Biochemist: How does a small helical binder grip a surface that mixes greasy side chains with charged and polar groups? The target is a nucleoside 2-deoxyribosyltransferase from Alphaproteobacteria.

Target: MNSPTADGTAMAAARPLIYLAAPLFNPMERAFNLKLREALLPHADVYLPQLDGTLLVEALAKGIPYSIAAEHVFEADTSCIARCDALLIVLNGRTIDEGAAFELGVAWSLGKACVGYKDDARQLLAAGDNPMIARALKSVLENLGEAALWAQSLAVV

Starting binder, our initial template: QSEEERERFEARFREELGDRLRERYGGELTDAQIDALRERLFEAMKALMKTGAAFATGAVEALREVKREFLEEVAQ

This is the structural model for those sequences.
Amino acid sequence: MNSPTADGTAMAAARPLIYLAAPLFNPMERAFNLKLREALLPHADVYLPQLDGTLLVEALAKGIPYSIAAEHVFEADTSCIARCDALLIVLNGRTIDEGAAFELGVAWSLGKACVGYKDDARQLLAAGDNPMIARALKSVLENLGEAALWAQSLAVV
Amino acid sequence: QSEEERERFEARFREELGDRLRERYGGELTDAQIDALRERLFEAMKALMKTGAAFATGAVEALREVKREFLEEVAQ
């Protein structure tokens, strides 16, 4: 069996691609991002920068100069946003992650479907704290079941 | 999750699903047909959620079958 290639991928090519924009600075954030990804994977392909992109911290640890590493992260992530069908931004935490907010802006400006994820009970009544973020989002998902349904809707429509 | 929370989610999800269906099918189906497809798909999705099958890899295939059957019905 050869590597997965175009000759076996007709159904896989029909899967929507979701860009998962999320904070990744601590192990609990990274672990949550993986859990959210697992809820989406039955229905969609998922680009998660901590797995599929260039991690700035890893590049710097290997001795790559900051300016080069930053360029690689930027190009990898923005190139994938341009290819994606939808962006899901994680809004958990006291402040919205700066990188995720920028990625949302890029996706919104390109006409991508943009949706939030927030399971903080104190903010169940509002989508994000920043109008630039809240107005860019079609909806805010509040749990993993809702995320799975959203991914199904992308795939079936 | 309280019944009020579930009802609010369902209303918003149905609205978003309807918007996506109009975006995809607005030139091919009437508004009434789009509303009917929305309801049929939403009911199937709720059934998957109740059984825990919403996370299953076969869920999308089941939903696509519902859509295919609907489109065949409207085409006569």

Structural biologist: It has to cover hydrophobic patches without stranding polar groups, here mainly along the target's C-terminal helix. All the structures are models, so every effect on binding is a prediction.

Biochemist: Take binder substitutions E5->W and R24->M. E5 has no steady contact, and R24 rests on target V157. Which should bind more tightly, variant or template?

Structural biologist: The template. W5 gains a hydrogen bond and packing with target E142, and M24 still meets V157. Losing the charge at 24 may hurt, but the effects can't be separated.

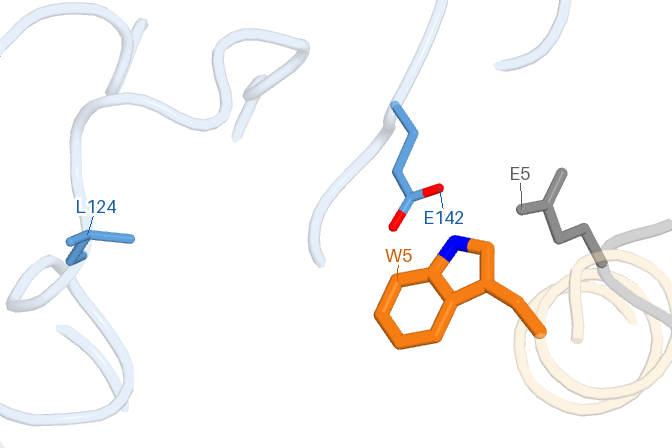
E5->W beside target L124 and E142, with the old side chain gray, the new one orange and target residues blue. The close-ups each come from a single predicted structure, whose polar contacts are dashed; the text follows the consensus of the predictions, so the two can differ.

Biochemist: Do L17->R and L63->M help? L17 grazes target S153 and V157, while L63 sits against Q152 and V156.

Structural biologist: No, predicted binding is far worse, with no reliable docking arrangement. Either substitution could disturb hydrophobic packing.

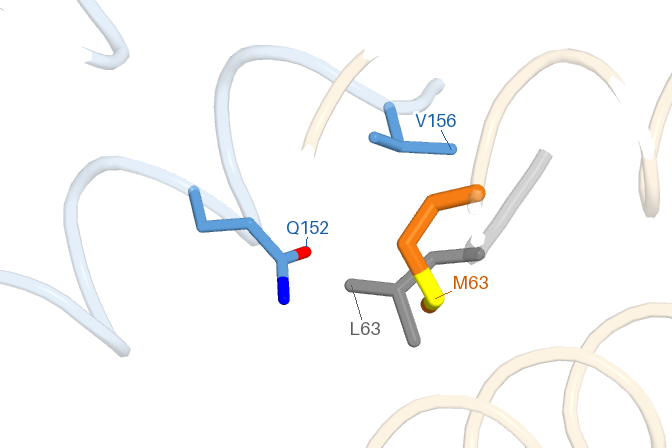
L63->M with target Q152 and V156.

Biochemist: L21 contacts target V157. How does L21->V stack up?

Structural biologist: Behind the template in the prediction. Valine still reaches V157, but binder F55, T57 and V60 each lose a contact, suggesting that the shorter side chain shifts the fit.

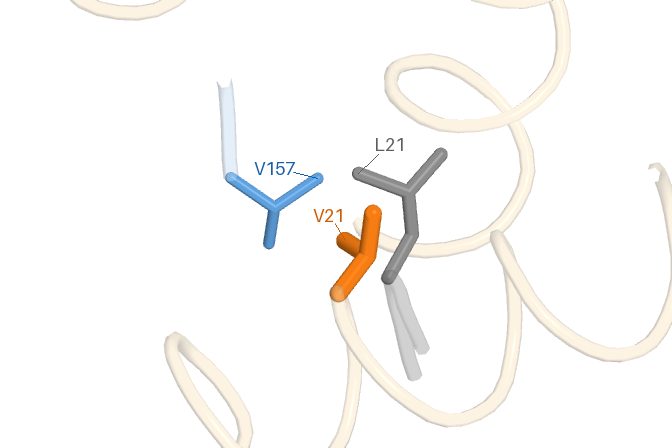
L21->V with target V157.

Biochemist: Loop residue A56 only brushes target P42 and H43. Which is favored, A56->E or the template?

Structural biologist: The variant is predicted to bind better and becomes the template. Glutamate makes the same glancing contacts, so they don't explain the gain.

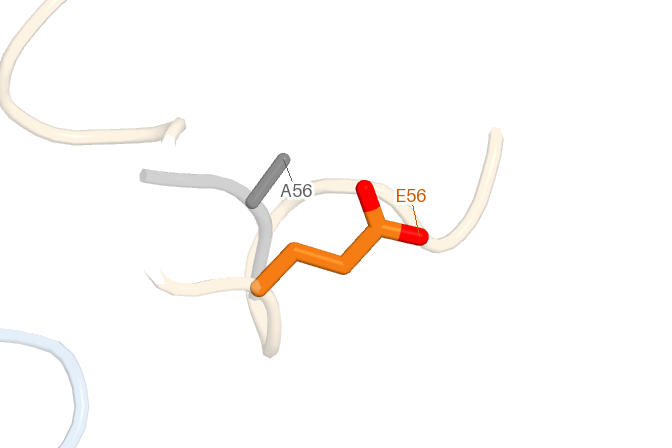
A56->E, with no target residue close enough to draw.

Biochemist: Does E69->K improve binding? E69, in the third helix, has no steady target partner.

Structural biologist: No, computed binding stays about the same. Lysine finds no partner either, which probably makes the charge unimportant. We keep E69.

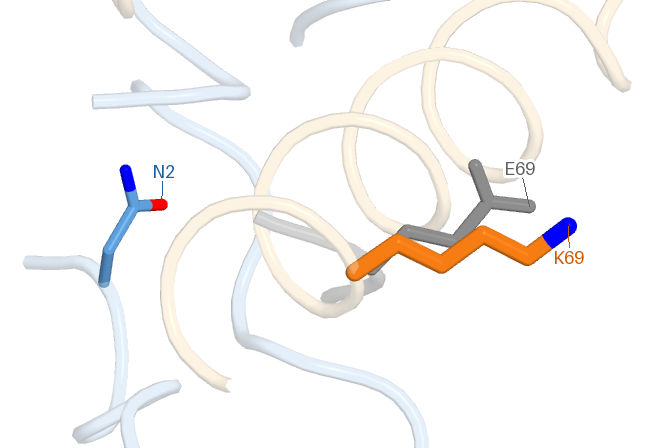
E69->K with target N2.

Biochemist: How does E56->S compare, given glutamate's faint contact with target P42 and H43?

Structural biologist: Roughly level in the model, so E56 stays. Serine skims the same residues, suggesting that negative charge isn't required.

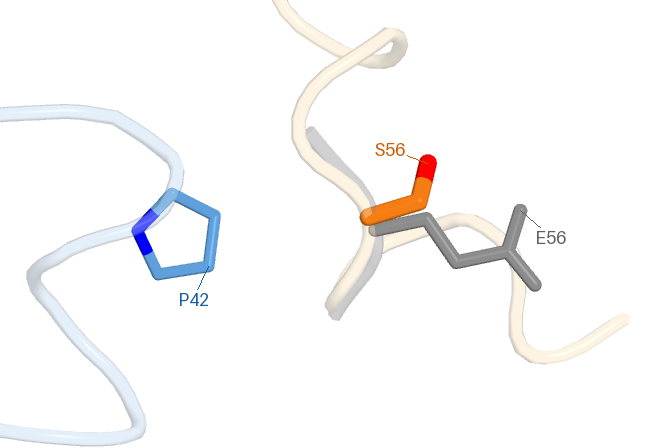
E56->S with target P42.

Biochemist: Now L63->F alone, replacing the leucine against target Q152 and V156. Which is ahead?

Structural biologist: The template, by a wide predicted margin. Phenylalanine keeps both partners, but contacts rearrange elsewhere: some form, while binder L41, M45 and M49 lose target V156, S153 and G145, respectively. The ring is probably too bulky.

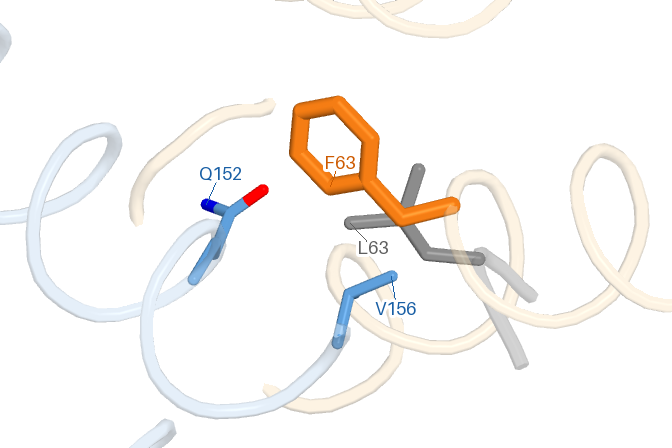
L63->F with target Q152 and V156.

Biochemist: Do E56->N and R68->W strengthen binding? E56 is at the interface's fringe, and R68 has no steady contact.

Structural biologist: No, the prediction is far worse and gives no trustworthy pose. Since position 56 accepts serine, I suspect the large tryptophan, though it isn't isolated.

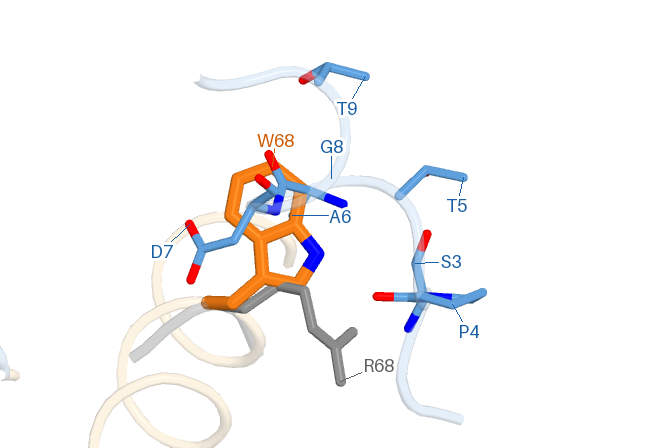
R68->W laid onto the template's pose, with target residues S3 through T9.

Biochemist: F9 lies on target E146 and L149, and R24 on V157. How do F9->W and R24->K fare?

Structural biologist: About level computationally, so neither is kept. W9 additionally reaches target L141, and K24 hydrogen-bonds to the V157 backbone. Preserving aromatic and positive character may be enough.

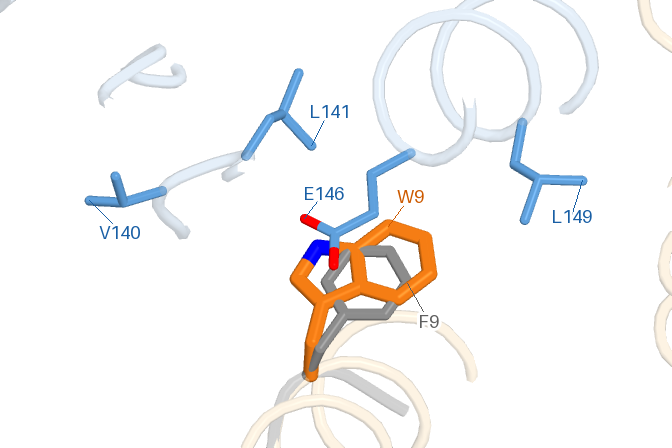
F9->W with target V140, L141, E146 and L149.

Biochemist: Compare M45->A plus R68->A with the template. M45 contacts target S153, while R68 has no regular partner.

Structural biologist: The template should bind far more tightly. A45 only grazes target L149, and A68 makes no steady contact. Shortening methionine plausibly leaves a cavity, although losing R68 could contribute.

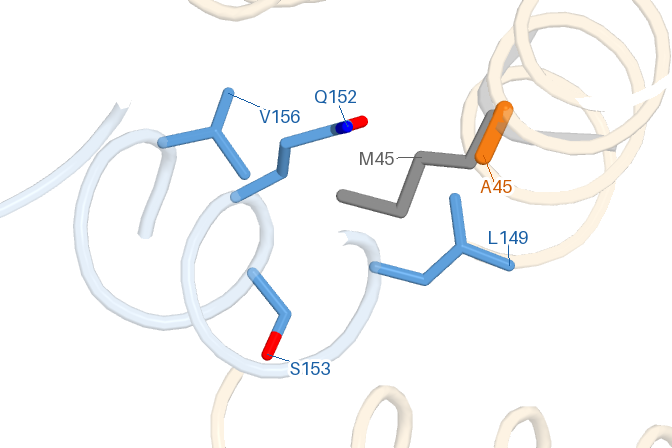
M45->A with target L149, Q152, S153 and V156.

Biochemist: Loop residue F55 covers target L144, G145 and A148. Is F55->T an improvement?

Structural biologist: No, modelled binding weakens. Threonine makes only light contact with P42, H43, A148 and Q152. It seems too small and polar to cover the ring's patch.

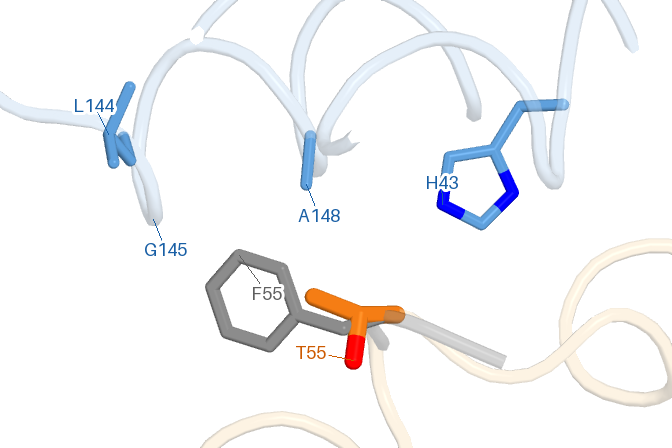
F55->T with target H43, L144, G145 and A148.

Biochemist: Where do A54->N and E69->A land? The A54 backbone hydrogen-bonds to target H43 and Q152, and E69 is unengaged.

Structural biologist: Far behind, by prediction. Those bonds survive and A69 stays unengaged, but binder L41 loses target V156. Since position 69 tolerates lysine, crowding by asparagine is the likelier cause.

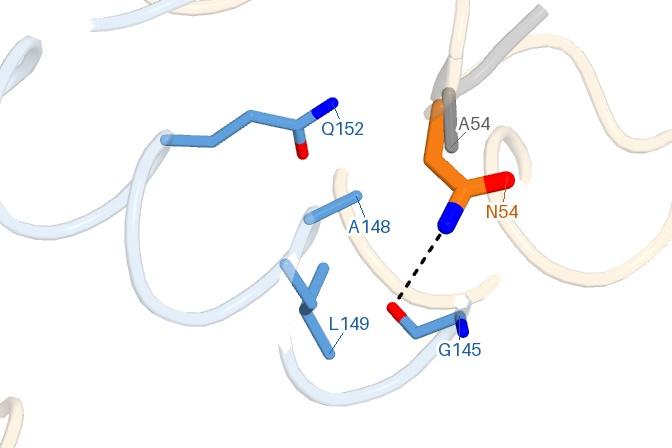
A54->N with target G145, A148, L149 and Q152.

Biochemist: L63 touches target Q152 and V156, and K67 hydrogen-bonds to the V156 backbone. Which wins, L63->M with K67->M, or the template?

Structural biologist: The prediction strongly favors the template. Both methionines touch V156, but the Q152 contact and hydrogen bond vanish, and binder L41 loses V156. Leucine's branched shape may matter, though M63 never appears alone.

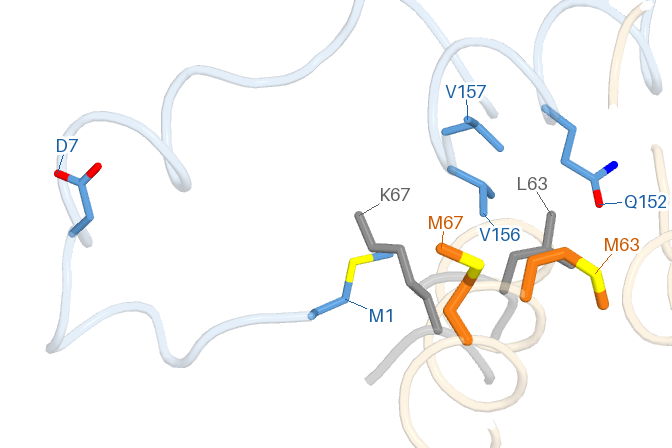
L63->M and K67->M with target M1, D7, Q152, V156 and V157.

Biochemist: Do M49->E and K67->E help? M49 lies over target G145 and L149, and K67 bonds to the V156 backbone.

Structural biologist: Expected binding is about unchanged, so neither is adopted. E49 retains L149 and E67 hardly reaches V156, while binder R20 gains a hydrogen bond to the target L154 backbone. Lysine's bond appears dispensable, at least in this pairing.

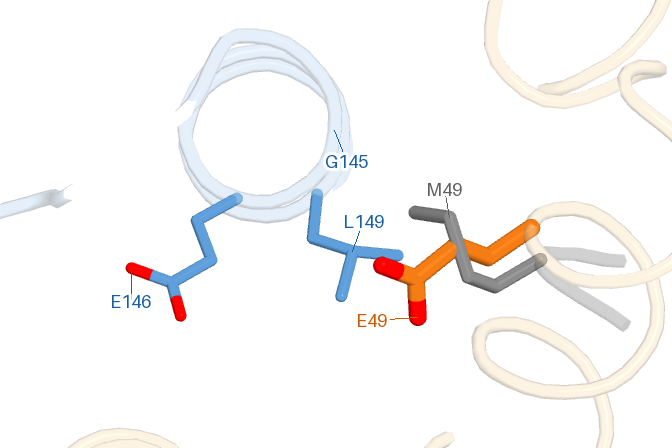
M49->E with target G145, E146 and L149.

Biochemist: How about R20->L with T51->N? R20 hydrogen-bonds to target S153 and contacts L154 and V157. T51 has no steady partner.

Structural biologist: Predicted to be ahead, so both enter the template. L20 nestles against S153 and V157, N51 stays unengaged, and binder F55 picks up target A39. Leucine may suit this largely nonpolar spot better than a charge, but the credit belongs to the pair.

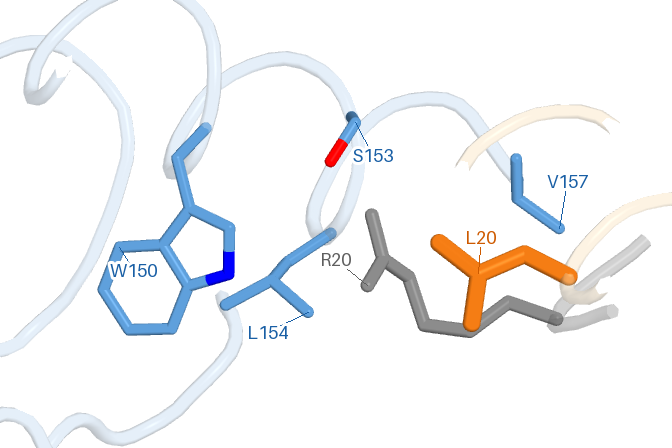
R20->L with target W150, S153, L154 and V157.

Biochemist: L41 meets target V156, and V60 meets H43, Q152 and A155. Which is tighter, L41->I with V60->L, or the template?

Structural biologist: The template, by far, in the models. I41 keeps V156, but L60 trades H43 and Q152 for V156, and binder T57 loses target P42. Shape apparently matters even when hydrophobicity is preserved.

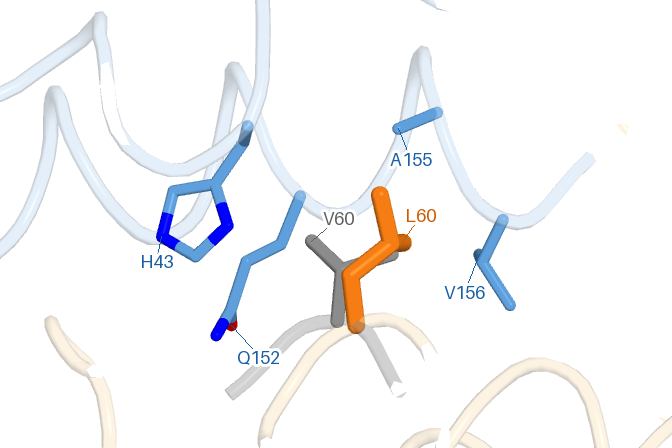
V60->L with target H43, Q152, A155 and V156.

Biochemist: Do E5->Q and E61->P improve things? In this template E5 sits near the like-charged target E142, and E61 has no steady contact.

Structural biologist: Yes, predicted binding rises, and both are kept. Q5 hydrogen-bonds to E142, plausibly replacing repulsion with attraction, although the W5 variant shows that such a bond guarantees nothing. P61 has no steady partner, and its share is unknown.

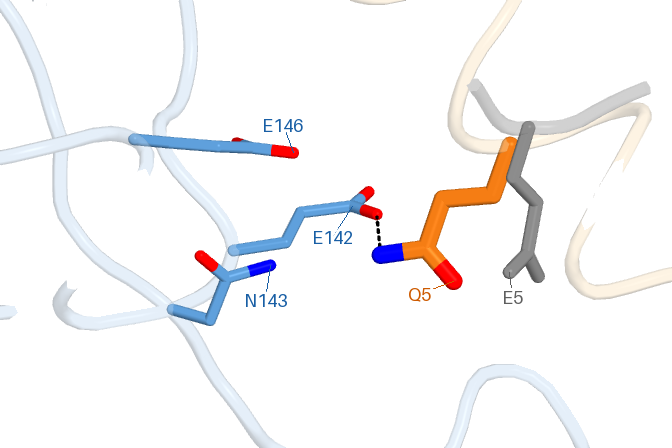
E5->Q with target E142, N143 and E146.

Biochemist: So which design is best overall?

Structural biologist: That one, carrying E5->Q, R20->L, T51->N, A56->E and E61->P. It has a confidently modelled interface and is predicted to bind far better than the start.

Final binder: QSEEQRERFEARFREELGDLLRERYGGELTDAQIDALRERLFEAMKALMKNGAAFETGAVPALREVKREFLEEVAQ

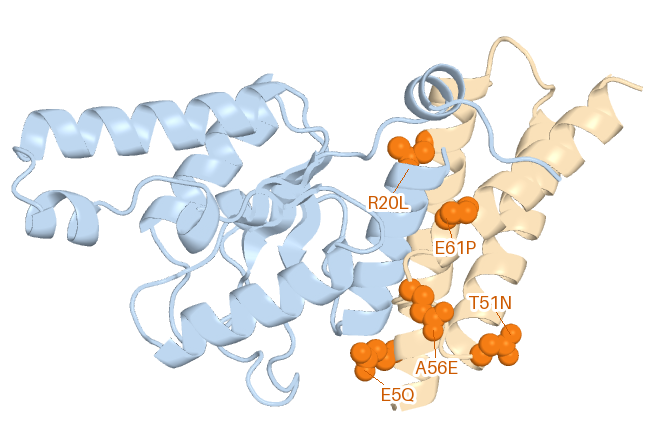
The final complex, with the target pale blue, the binder pale orange and side chains that differ from the start as orange spheres.

Biochemist: What does this target want from a binder?

Structural biologist: The predictions favor closely fitted hydrophobic side chains along its C-terminal helix. Binder F9, F13 and M45 cover target L149, L41 and L63 meet V156, and L20 and L21 meet V157. The loop supplies an aromatic ring at 55 and backbone hydrogen bonds from a small A54, with compact V60 nearby. At the edges, the favored design has a neutral hydrogen-bonding residue at 5 facing target E142 and a polar one at 56.

Avoid shrinking L21 or F55, or putting a ring at 63. Paired substitutions also caution against shrinking M45, enlarging A54 or V60, and using methionine at 63 or tryptophan at 68. Extra contacts alone don't ensure better predicted binding, especially when the surrounding packing shifts.